# Substitutions in a minibinder against a DUF6930 domain-containing protein

The starting design was a helical, 66-residue minibinder modelled against a DUF6930 domain-containing protein from Gammaproteobacteria, possibly just one domain of it. Every structure here was computed, and every verdict on binding is a prediction, not a measurement.

Target sequence: MLGFINLELMLPIDPAQFTNNEAWLLLQLNDVPVQTTQDGDFNALAIMELSTGMIFGMEMVRVTESEMSEFQSRKLLAAAEAQAGSRPQQLFIDSERKADNVSSVATAMGISIERAPSDELAPLSREARDGFAAHISRGPP

Starting binder: DEIEILLKYYRELADILSSFSPKTAAEFLIQLYNLIYGGEIKLSPEEIEELEKILEEEIKEYRKKQ

Co-folded model of the target and the binder:
């Protein structure tokens, strides 16, 4: 088997390769910090279901913190599980993002952590925006 | 009405936004809406004050149900 060749042929990450709720992506929705008058600046981190682009949760993380806290990580992953109805097999995270807390929590939940380079993830951030907008536009049942 | 649009978003994001003051929640709401839809909602100071008052009630109601 030519495993190295197969790995190269699977770059970049393609949403069509995943079945529903097989894999999630942790991504930052904002390019520039979300500013507040009273509480400082934040980044918006979200869980996206890779096959659909659907957003299952979001947390606001202060720009002065190097990563999401353990508490925020548990909250985000629990909210995503509740909305999805089950846990994924994999959680993808940008290889450049410090994510020790969310990785530890996800691993304790039985979720495999997959690190991927930013250039493979960049197209998915556009799809996450489109999926989130489509979800909100449908409104409540 | 731009405030009505933003309130639809608040209700989808209440789990996140209800933990903040009405002022910070309003600032998040406007910025997240514009980020996601590429929009240019800008509210006058009077409209922001109105949004904050409405969000105060929405946040209170959300917290009561938790």
């Amino acid at each position: 088997m030519l495993g190295f060749i197969n790995l190269e042929l699977m770059l970049p990450i393609d949403p069509a390769q995943f079945t529903n709720n097989e894999a999630w992506l942790l991504l930052q929705l904002n390019d520039v910090p979300v500013q507040t008058t009273q509480d400082g600046d934040f980044n918006a981190l979200a869980i996206m279901e890779l096959s659909t682009g659907m957003i299952f949760g979001m947390e606001m993380v202060r720009v002065t913190e190097s990563e999401m806290s353990e508490f925020q990580s548990r909250k985000l992953l629990a909210a995503a599980e509740a909305q999805a109805g089950s846990r994924p097999q994999q959680l993808f995270i940008d290889s450049e993002r410090k994510a020790d807390n969310v990785s530890s929590v996800a691993t304790a939940m039985g979720i495999s952590i997959e690190r991927a380079p930013s250039d493979e993830l960049a197209p998915l951030s556009r799809e996450a925006r489109d999926g989130f907008a489509a979800h909100i536009s449908r409104g409540p049942p | 009405d731009e405030i009505e649009i933003l309130l639809k978003y608040y209700r989808e994001l209440a789990d996140i936004l209800s933990s903040f003051s009405p002022k910070t929640a309003a600032e998040f709401l406007i910025q997240l809406y514009n980020l996601i839809y590429g929009g240019e909602i800008k509210l006058s100071p009077e409209e922001i004050e109105e949004l904050e008052k409405i969000l105060e009630e929405e946040i209170k109601e959300y917290r009561k149900k938790q």

The binder's first helix lay against target M58, F132 and I136, and the following loop reached target F42. Its second helix ran along the target's V34–D39 loop and ended near F132 and A133. Substitutions below are always in the binder, and "the reference" means the best design up to that point.

## S21R, E27W, Q31L and I36L

S21 had grazed target Q38, E27 had hydrogen-bonded to T37, Q31 had bonded to the Q35 backbone, and I36 had rested on F132 and A133. In this variant, the predicted interaction was greatly weakened, and no reliable pose emerged. Losing the polar groups facing the target loop may explain it, though the substitutions were not separated.

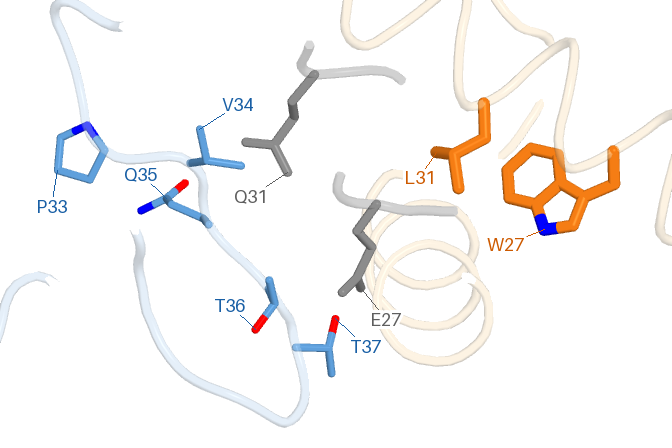
E27W and Q31L overlaid on the reference pose near target P33–T37, with old side chains gray, new ones orange and target residues blue. Here and below, any dashes link polar atoms that lie close in one sampled model; the text follows the consensus of the predictions, so the two can differ.

## F28H

F28 had sat against target V34, T36, F42 and M60. Relative to the reference, F28H made a far poorer predicted binder, with no trustworthy placement. Histidine kept a ring, but its polar nitrogens probably suited this largely hydrophobic patch badly.

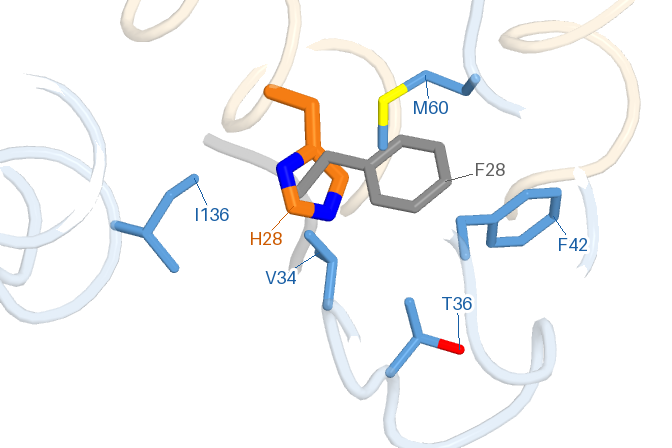
F28H with target V34, T36, F42 and M60.

## K23E and F28N

K23 had leaned on target T37 and Q38, and F28 on the hydrophobic patch. The modelled hold became much looser, leaving the pose uncertain. Asparagine may have posed the same polarity problem as histidine, although the charge reversal could also have contributed.

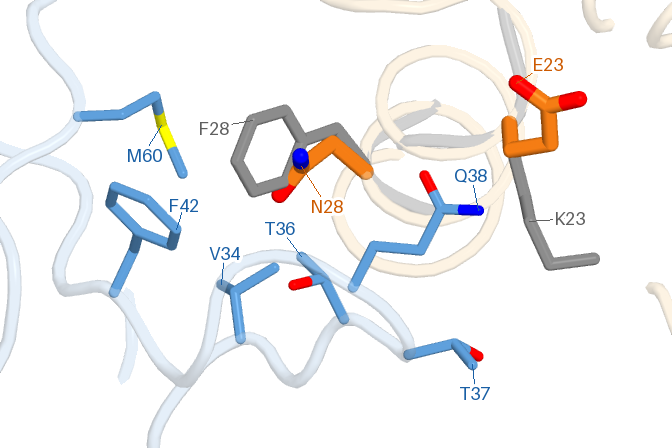
F28N and K23E overlaid on the reference pose near target V34, T36–Q38, F42 and M60.

## L13Y, I16K, F20Y and E27I

L13 had contacted target F132, I16 had met M58, F20 had met F42, and E27 had bonded to T37. Together, the changes seemed to hurt predicted binding badly, and no dependable complex formed. A charge beside M58 and the lost T37 bonds were both plausible causes.

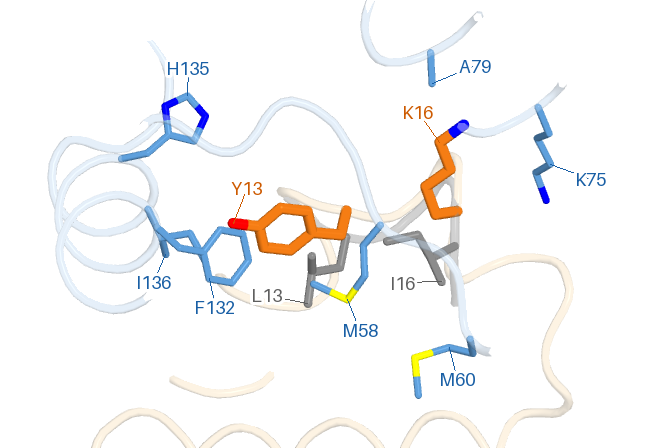
L13Y and I16K overlaid on the reference pose near target M58, M60 and F132.

## F28A

This substitution removed the ring lying against target V34, T36, F42 and M60. The computed interaction was strengthened, and the variant became the reference. A28 only brushed V34 and M60, so its contacts did not explain the gain. Apparently the patch tolerated a small nonpolar residue more readily than a polar one.

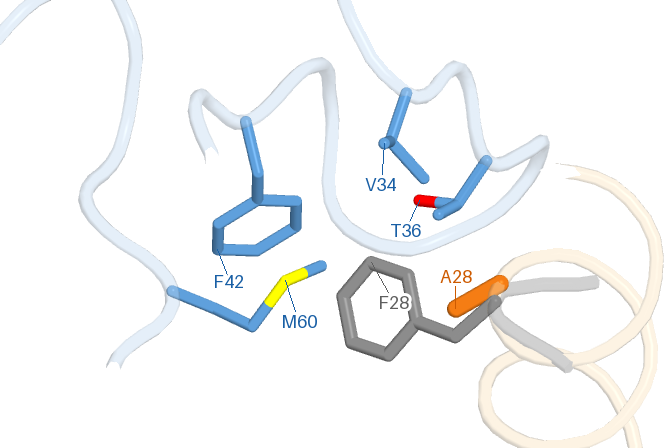
F28A with target V34, T36, F42 and M60.

## I54K

I54, in the third helix, had made no lasting target contact. I54K gave an essentially equivalent predicted binder and was not kept. Lysine also stayed clear of the target, which probably explains the indifference despite small contact changes elsewhere.

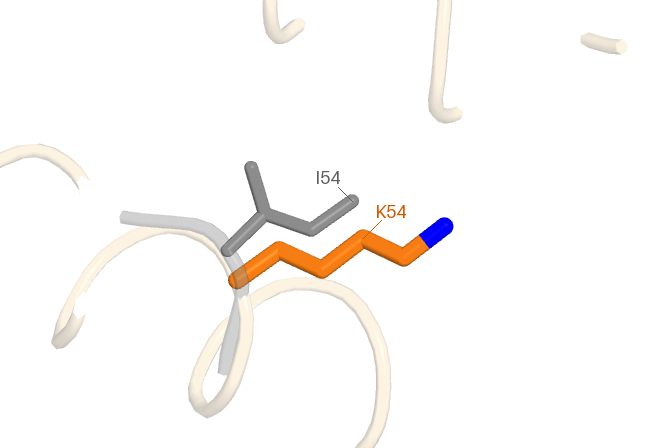
I54K, with no target residue near enough to draw.

## I5V, K23D, L32D and Y37K

I5 had touched target P141, K23 had touched T37 and Q38, L32 had lain on V34, M58 and M60, and Y37 on A133 and I136. The expected hold was far looser, with no credible pose. L32D was a likely culprit, since burying a carboxylate among hydrophobic side chains is costly, but it was not tested alone.

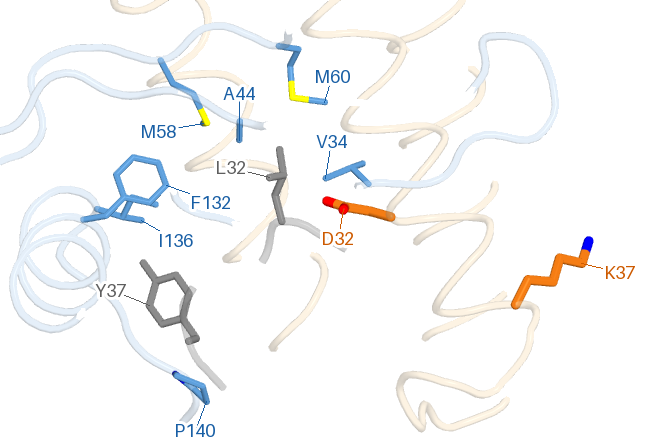
L32D and Y37K overlaid on the reference pose near target V34, M58, M60 and I136.

## F20Y and E27R

F20 had rested on target F42, while E27 had bonded to both the side chain and backbone of T37. The pair seemed to do major harm in the prediction, which gave no settled pose. Arginine cannot accept hydrogen bonds as glutamate does, making E27R the more obvious suspect.

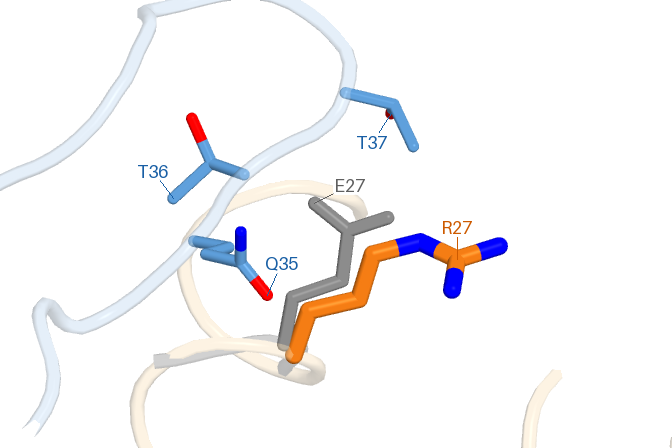
E27R overlaid on the reference pose near target Q35, T36 and T37.

## D15Y, F20L, A28K and Y33F

D15's backbone had bonded to target K75, F20 had contacted F42, A28 had skimmed V34 and M60, and Y33 had lacked a stable contact. The predicted interaction was severely weakened, and the binder could not be placed reliably. Lysine at 28 fitted the pattern of polar residues faring poorly there, though the other substitutions may have mattered.

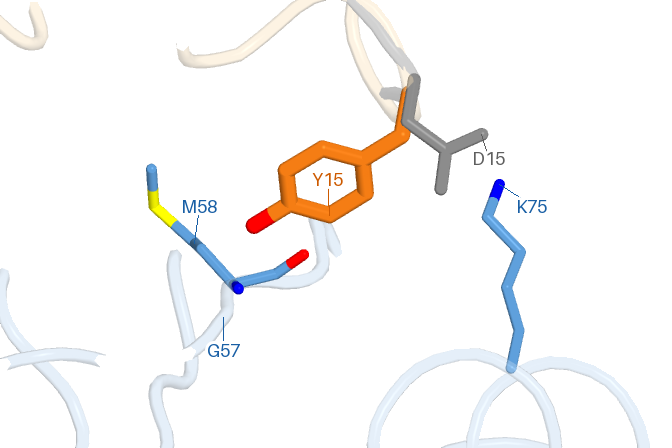
D15Y overlaid on the reference pose near target G57, M58 and K75.

## Y37M

Y37 had packed against target A133 and I136. Y37M left the binder about equivalent in the model, so the reference stood. Methionine retained A133 but lost I136, suggesting the ring added little at this edge.

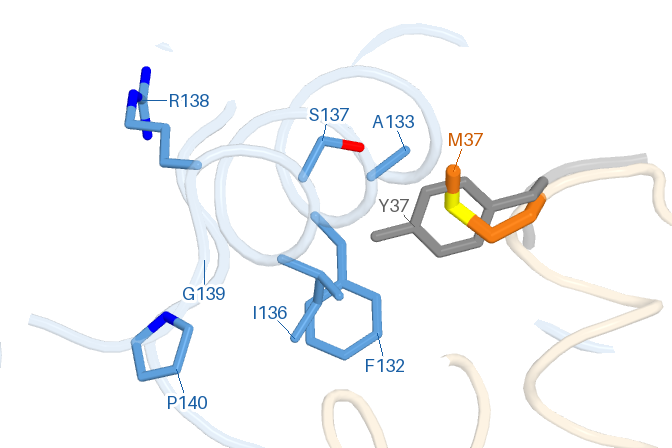
Y37M with target F132, A133 and I136–P140.

## Y9M, I16T, F20Y and L35I

Y9 had touched target I136, I16 had touched M58 and M60, F20 had met F42, and L35 had met L29 and N30. The predicted hold became tighter, and this variant took over as the reference.

M9 reached target F132 as well as I136, and I35 contacted N30, V32 and V34. T16 hydrogen-bonded to E59, Q72 and the M60 backbone, while Y20 kept F42, added D39 and bonded to R62. The new hydroxyls plausibly satisfied polar groups bordering the hydrophobic patch, though no single substitution could be credited. F20Y's earlier losses had both come alongside E27 substitutions.

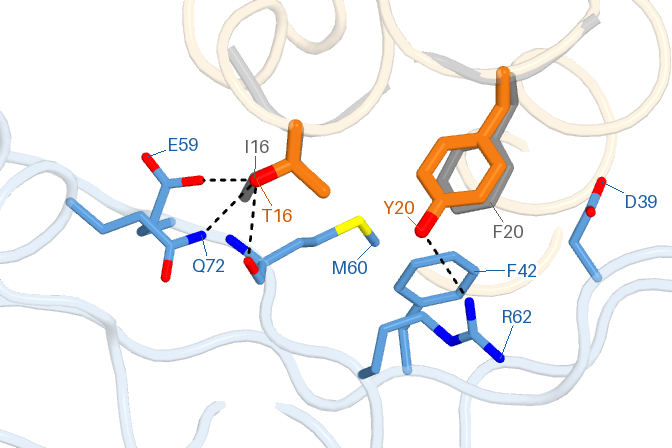
I16T and F20Y with target D39, F42, E59, M60, R62 and Q72, the old binder overlaid on the new pose.

## E27N

E27 had still packed on target T36 and T37 and hydrogen-bonded to T37. This change seemed to hurt modelled binding greatly. N27 only grazed Q35–T37, without those bonds. Being shorter and uncharged, asparagine probably could not reproduce glutamate's grip, consistent with the losses in variants carrying tryptophan, isoleucine or arginine there.

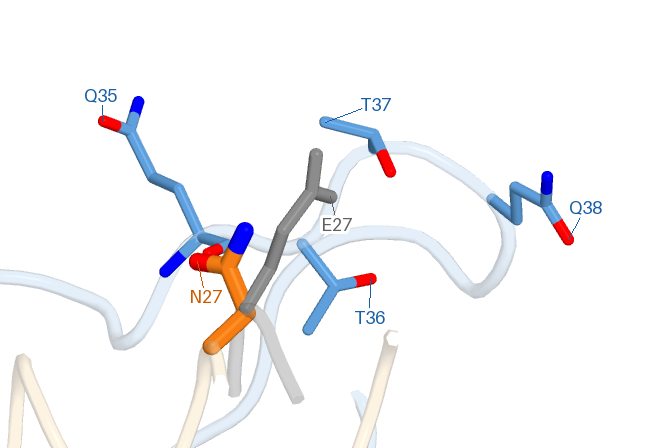
E27N with target Q35–Q38.

## Y20E

Y20 had lain against target D39 and F42 and bonded to R62. In the Y20E variant, the computed interaction was much weakened. Glutamate still touched F42 and formed a salt bridge with R62, but it sat close to the like-charged D39. Repulsion and the missing aromatic surface probably outweighed the new ion pair.

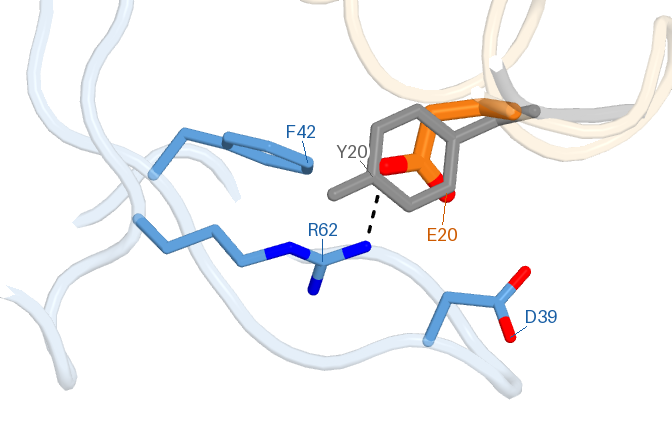
Y20E with target D39, F42 and R62.

## L13F and A28F

L13 had contacted target M58, E59 and M60, and A28 had contacted M60. The pair made a better predicted binder and became the reference.

The pose shifted, with F13 covering target I55, G57, M58 and F132, and F28 covering V34, A44, M58 and M60. Phenylalanine at 28 had earlier lost to alanine, so its value may have depended on its neighbours and the pose. Alternatively, F13 may have supplied the gain.

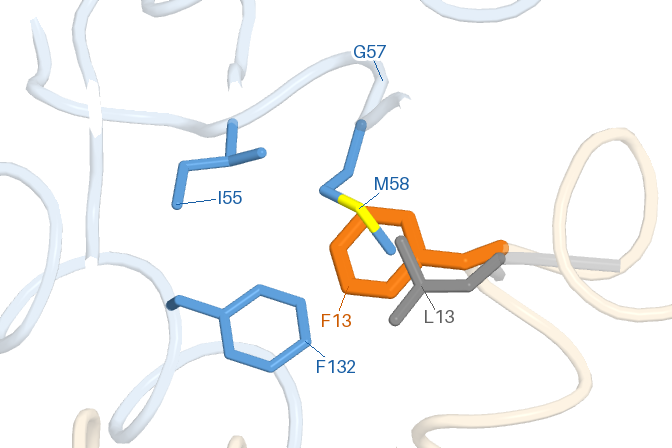
L13F with target I55, G57, M58 and F132, the old binder overlaid on the new pose.

## F28D and Q31N

F28 had covered target V34, A44, M58 and M60, while Q31 had touched V34 and bonded to the Q35 backbone. The predicted hold was much looser, with no convincing pose. A charge in the hydrophobic patch was the likeliest cause, perhaps compounded by the shorter amide at 31.

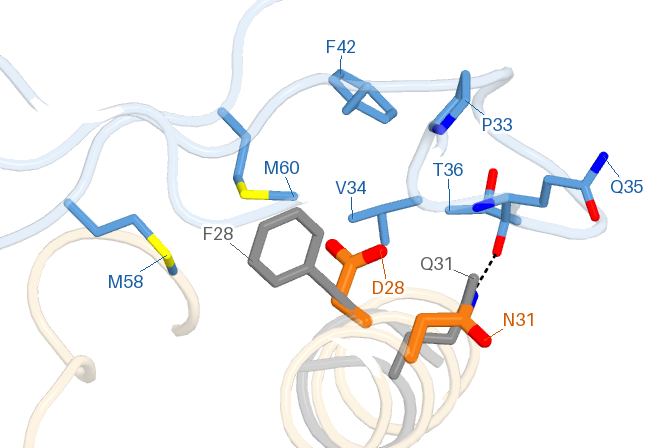
F28D and Q31N with target P33–T36, F42, M58 and M60.

## F13T, D15I, Q31H and Y37M

F13 had spanned target I55, G57, M58 and F132, and D15 had brushed K75 and A79. Q31 had engaged V34 and Q35, and Y37 had touched A133. The combination seemed to hurt predicted binding, so it was dropped.

T13 reached only target M58 and F132, and I15 grazed M58. H31 kept the Q35 bond but lost V34, while M37 retained A133. Reduced packing at 13 was a reasonable, unisolated explanation.

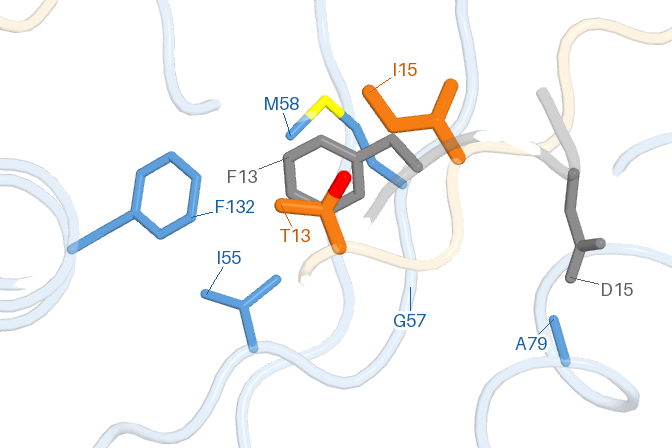
F13T and D15I with target I55, G57, M58, A79 and F132.

## What the predictions favored

The best design came from the L13F and A28F variant. It differed from the start by Y9M, L13F, I16T, F20Y and L35I, and had a confidently modelled interface and far better predicted binding.

Final binder: DEIEILLKMYREFADTLSSYSPKTAAEFLIQLYNIIYGGEIKLSPEEIEELEKILEEEIKEYRKKQ

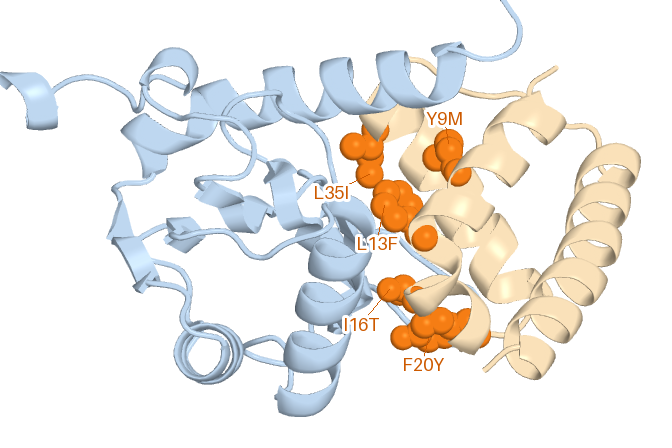
The final complex, with the target pale blue, the binder pale orange and side chains that differ from the start as orange spheres.

The predictions favored a hydrophobic centre, with binder F13 against target M58 and F132 and a nonpolar residue at 28 facing V34 and M60. Whether 28 did better small or aromatic appeared to depend on context. Binder M9, I35 and I36 extended the packing, while position 37 accepted methionine.

Around that centre, the models favored glutamate at binder 27 for bonding to target T37, an aromatic residue at 20 against F42, and, within a combined change, threonine at 16 beside the M58–M60 strand. Binder T24 and Q31 added hydrogen bonds to target D39 and Q35. The predictions argued against replacing E27, putting polar or charged residues at 28, placing an acid at 20 beside target D39 and, less certainly, charging position 32 or shrinking F13.